# Substitutions in a nanobody against a RelE/ParE family toxin

The target is a type II toxin-antitoxin system RelE/ParE family toxin from Alphaproteobacteria.

Target sequence: MRRLIWSTDAIDDLGAIRSWIAETHPQAASRVATALVDAANSLVAFPNRGRPVRSGVRELTTVRPYVIRYVVLSDEVRIAFIRHTARRPES

Starting nanobody, the binder (numbered sequentially, not by an antibody scheme): QVQLVESGGGLVQAGGSLRLSCTASGYTFGIALMAWYRQAPGKERELVAAIVISGTGHYADSVKGRFTISRDNTKNTVSLQMDSLKPEDTAVYYCNALQQPGLSSPNRTFWGQGTQVTVSS

All structures and effects on binding described here are computed estimates, not measurements.

## T109->Y

Predicted affinity for the T109->Y variant goes up. In the binder's CDR3, T109 packs against the target's N-terminal M1. Tyrosine keeps that contact and adds a hydrogen bond to the backbone of target R2, probably helped by its longer reach. Binder W111 also meets M1, while binder N96 loses M1 and binder A50 loses target F46. This candidate becomes the working design.

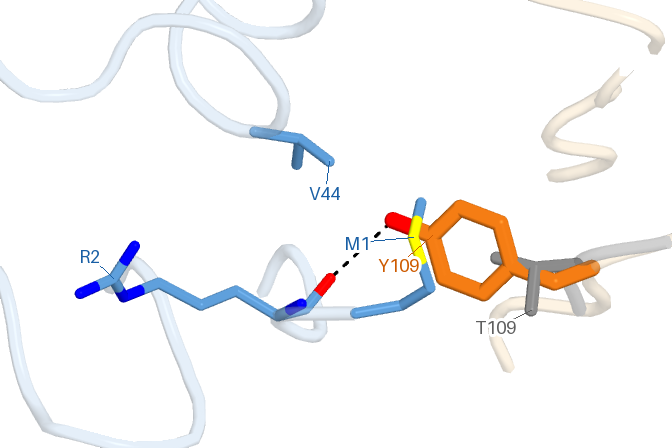
T109->Y beside target M1, R2 and V44, with the old side chain in gray, the new one in orange and target residues in blue. The close-ups each come from a single predicted structure, whose polar contacts are dashed; the text counts only contacts that most of the models share.

## Y59->W

Against the target, Y59->W makes for a worse predicted binder. Either ring at this CDR2 position only grazes target F46, so the larger indole adds no useful packing. Binder N107 also loses its packing on target R3, although the contacts do not show why. Y59 stays.

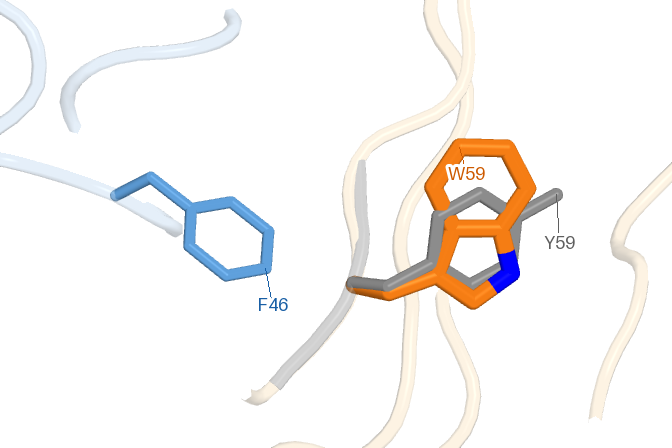
Y59->W beside target F46.

## I53->R

For this binder, I53->R is predicted to be binding-neutral. Isoleucine in CDR2 lies at the fringe of target D38, and so does arginine. Opposite charges could pair here, but no salt bridge appears. The working design is unchanged.

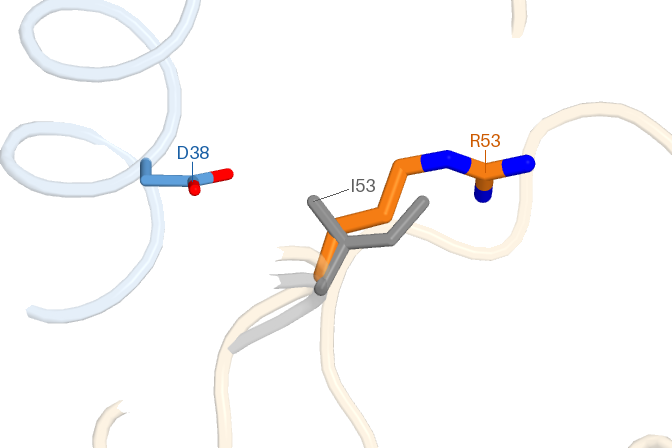
I53->R beside target D38.

## Y59->N

With Y59->N, predicted binding is about level with the working design. Asparagine, like tyrosine, makes only glancing contact with target F46, suggesting that the ring contributes little. Binder A32 and A50 gain packing on target N41 and F46, respectively, while binder H58 loses target S42. The substitution is not kept.

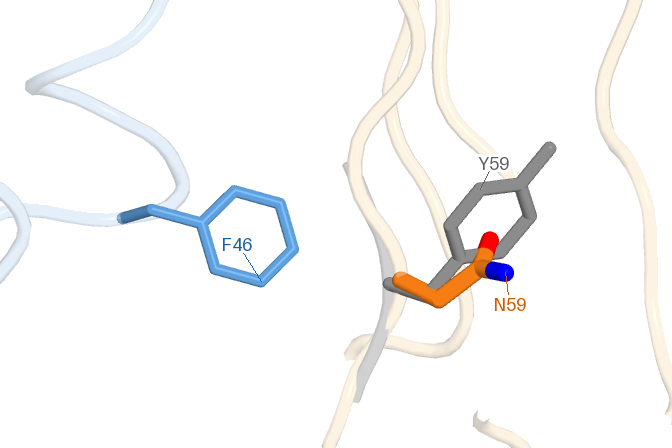
Y59->N beside target F46.

## L103->Q

Given L103->Q, binding is expected to be greatly diminished. In CDR3, L103 rests on a hydrophobic patch formed by target W6, on a strand, and I11 and V37, on helices. With glutamine, the complex cannot be modelled reliably. A polar amide is probably a poor partner for this nonpolar surface, and L103 is retained.

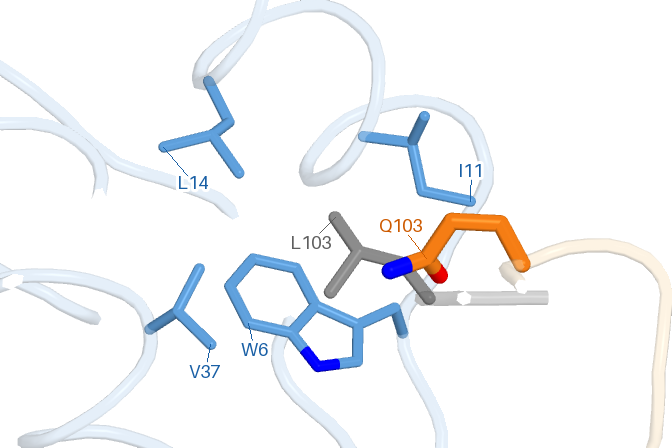
L103->Q with target W6, I11, L14 and V37.

## S104->F

Predicted affinity for the S104->F variant goes down. Serine in CDR3 only brushes target I11, whereas phenylalanine packs against it. The added hydrophobic contact does not explain the decline, though a bulky ring may strain the loop next to binder L103. The candidate is dropped.

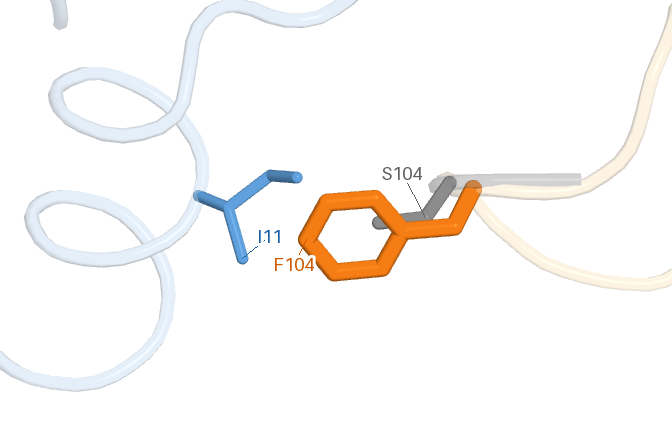
S104->F beside target I11.

## S104->A and N107->F

Together, S104->A and N107->F make for a much worse predicted binder. Both lie in CDR3. Alanine gives up serine's faint contact with target I11. N107 packs on target R3 and L4 and hydrogen-bonds to the L4 backbone, but phenylalanine keeps only the R3 packing. The lost bond is a plausible cause, although this candidate cannot separate the two substitutions. Neither is kept.

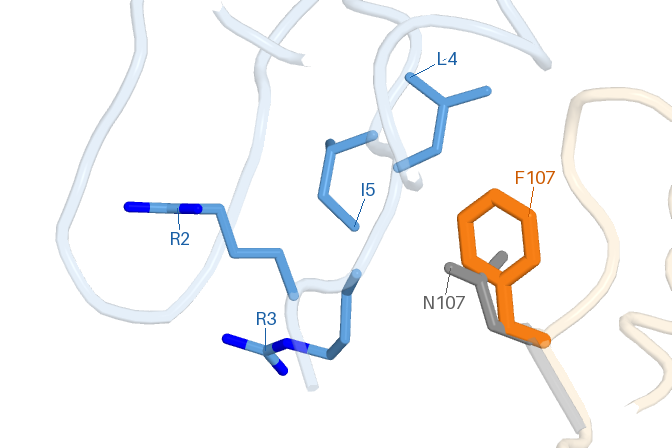
N107->F with target R2, R3, L4 and I5.

## A50->L

For this binder, A50->L is predicted to hinder binding severely. Alanine in CDR2 sits lightly against target A45 and F46. Leucine packs on target S42 and F46, and binder L33 gains target N41, but binder V52 loses target S42 and binder H58 loses target R49. The larger side chain seems to crowd its neighbours out of position, so A50 stays.

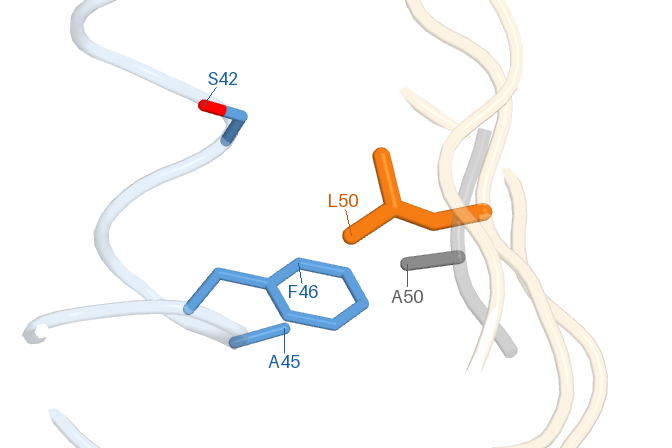
A50->L with target S42, A45 and F46.

## Y59->S

Y59->S leaves predicted binding about flat against the working design. Serine remains marginal to target F46, while binder V52 gains target N41 and binder H58 loses target S42. Position 59 thus appears to tolerate smaller polar residues, but not the bulk of tryptophan. Tyrosine is retained.

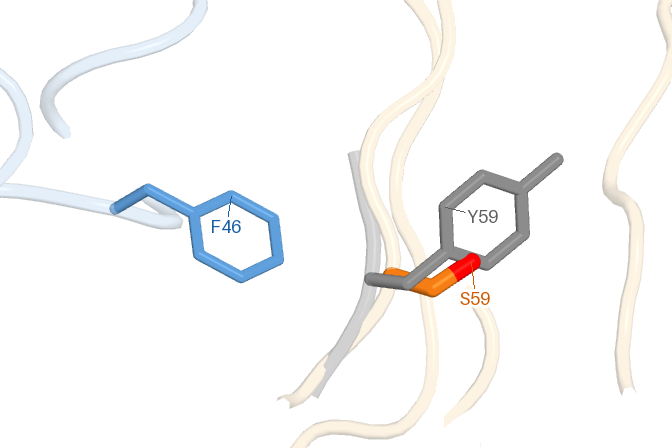
Y59->S beside target F46.

## Y109->K

Given Y109->K, the model expects sharply diminished binding. Lysine still packs on target M1, but hydrogen-bonds to the backbone of M1 instead of R2. Binder W111 loses M1 and binder N107 loses its packing on target L4, while binder L98 gains target V44. A flexible cation probably suits this stretch, with target R2 and R3 nearby, less well than an aromatic ring. Y109 stays.

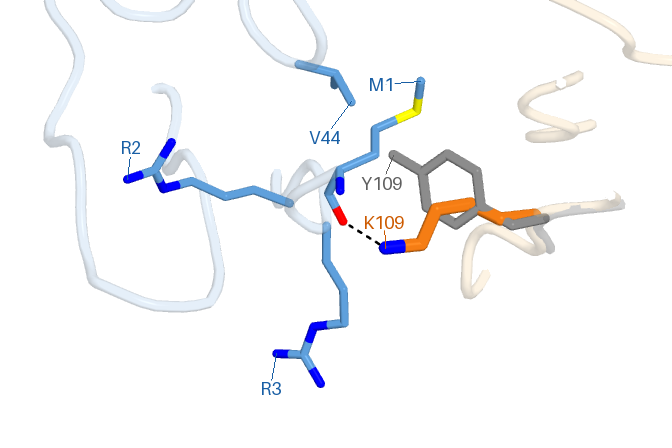
Y109->K with target M1, R2, R3 and V44.

## A32->T and I53->R

Predicted affinity for the variant with A32->T and I53->R goes up. Position 32, in CDR1, grazes target N41 before and after, as position 53 does target D38, so the contacts do not explain the gain. Because I53->R alone is neutral, the benefit likely comes from threonine or from the combination. Both substitutions enter the working design.

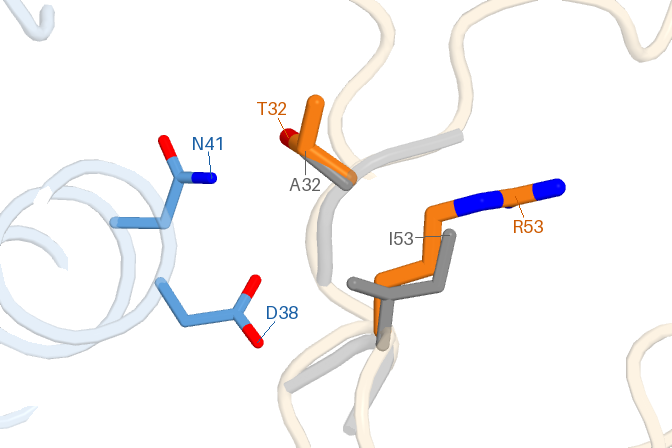
A32->T and I53->R with target D38 and N41.

## L33->F and L103->Y

Against the target, L33->F with L103->Y makes for a far worse predicted binder. L33, in CDR1, lightly touches target N41, S42 and A45, while L103 covers target W6, I11 and V37. The candidate yields no dependable binding arrangement. Either ring might be too large for its site, but their effects cannot be separated. Both leucines stay.

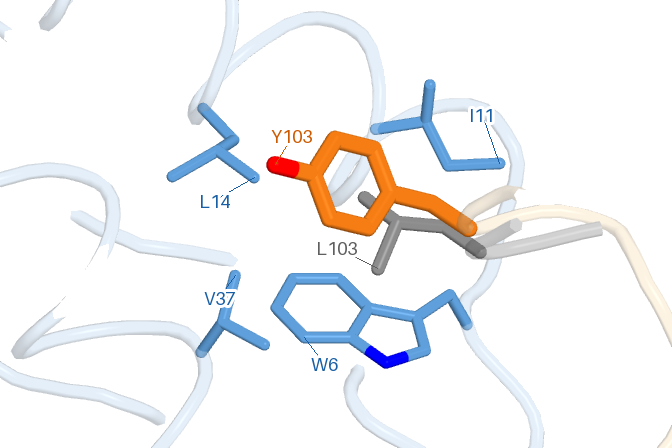
L103->Y with target W6, I11, L14 and V37.

## L98->D

For this binder, L98->D is predicted to hinder binding greatly. Leucine in CDR3 only skims target V44, yet with aspartate the placement of the binder becomes uncertain. Burying a carboxylate beside a nonpolar valine would be costly, which may account for the loss. The substitution is discarded.

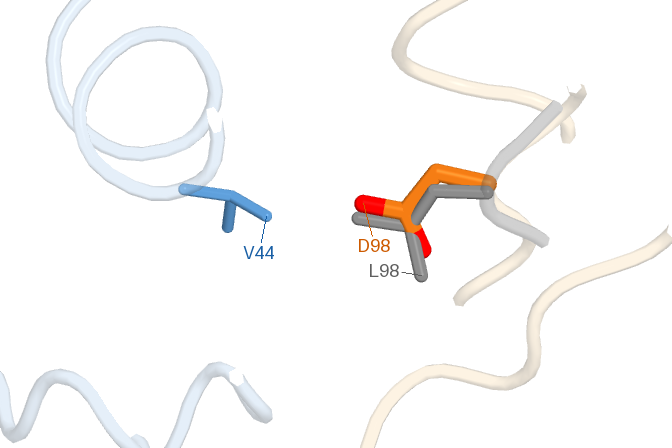
L98->D beside target V44.

## N107->L

With N107->L, predicted binding falls far below the working design. Leucine is close to asparagine in size, but its side chain cannot hydrogen-bond to the backbone of target L4. No trustworthy complex emerges, suggesting that the amide matters beyond its packing on target R3 and L4. N107 is retained.

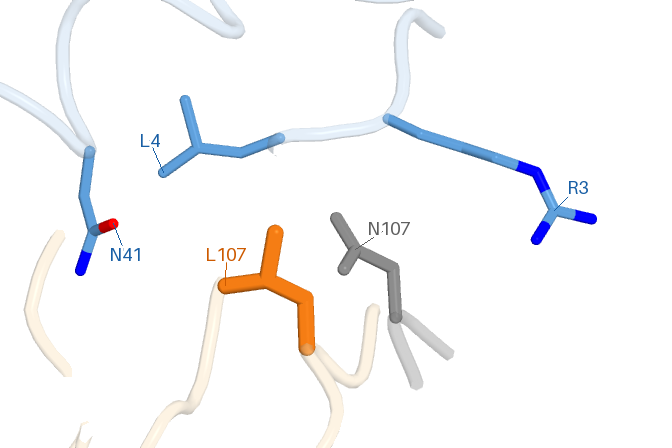
N107->L with target R3, L4 and N41.

## N107->W

Given N107->W, binding is expected to be much diminished. Tryptophan packs on target R2 and R3, but loses asparagine's packing and hydrogen bond with target L4. Binder Q100 also loses its bond to the L4 backbone. Along with the phenylalanine and leucine candidates, this suggests that hydrophobic surface cannot replace polar pairing with this strand. N107 stays.

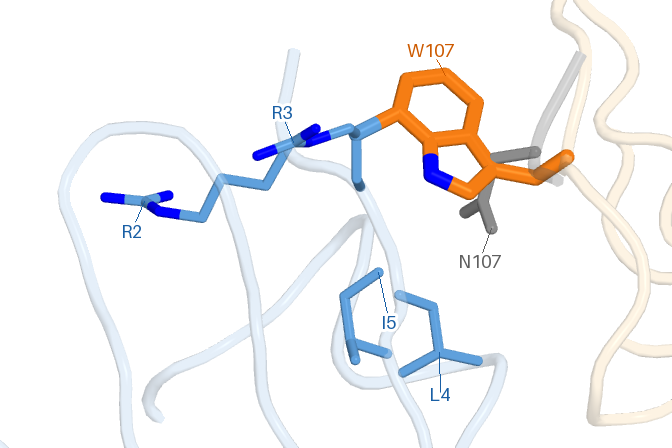
N107->W with target R2, R3, L4 and I5.

## L98->M

Predicted affinity for the L98->M variant goes up. Where leucine only skims target V44, methionine packs on both V44 and N41 of the same helix. Binder N107 gains a hydrogen bond to the backbone of target R2, and binder Y109 gains packing on R2. The longer, flexible side chain probably fills this space while staying nonpolar, unlike aspartate. This candidate becomes the working design.

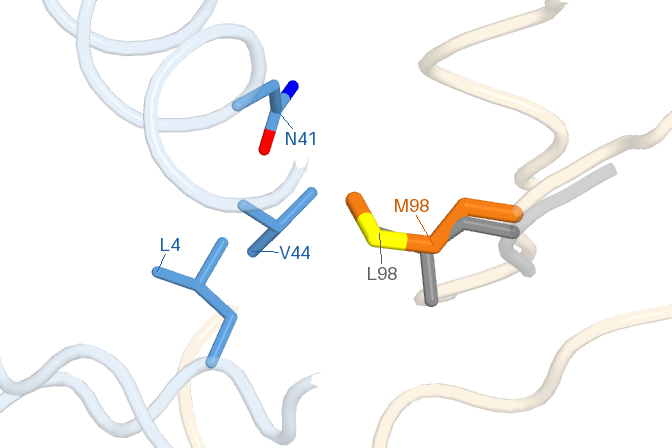
L98->M with target L4, N41 and V44.

## The final design

The best design overall carries A32->T, I53->R, L98->M and T109->Y. Its predicted binding is far better than that of the starting nanobody, and its interface is modelled with confidence.

Final sequence: QVQLVESGGGLVQAGGSLRLSCTASGYTFGITLMAWYRQAPGKERELVAAIVRSGTGHYADSVKGRFTISRDNTKNTVSLQMDSLKPEDTAVYYCNAMQQPGLSSPNRYFWGQGTQVTVSS

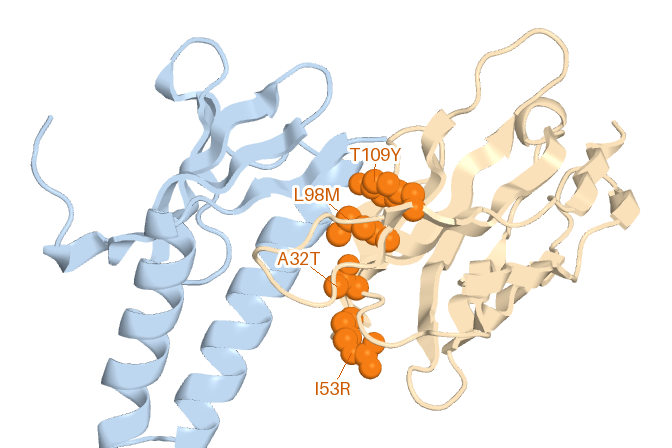
The whole final complex, with the target in pale blue, the binder in pale orange and side chains that differ from the start as orange spheres.

## What the target wants from a binder

At the target's N-terminus, the predictions favor backbone hydrogen bonds supported by packing. Binder N107 supplies a compact amide that bonds to target R2 and L4, with further bonds from binder Q100 to L4 and binder Y109 to R2. The binder's aromatic Y37, Y109 and W111 cover target M1.

On the target's hydrophobic surfaces, they favor aliphatic side chains: leucine at binder 103 for target W6, I11 and V37, and methionine at binder 98 for target N41 and V44. Binder 50 is best left small beside target F46. This accommodates binder V52 on target D38 and S42, and binder H58 on target S42, F46 and R49. Binder S54 hydrogen-bonds to D38, L47 packs on target A45 and F46, and T32 packs on target N41, though these positions are not tested alone.

The predictions disfavor glutamine at binder 103, aspartate at 98, lysine at 109, hydrophobic replacements at 107, and added bulk at 50, 59 or 104. Extra packing is not favored when it displaces neighbouring contacts or costs the hydrogen bonds to the target's N-terminal strand.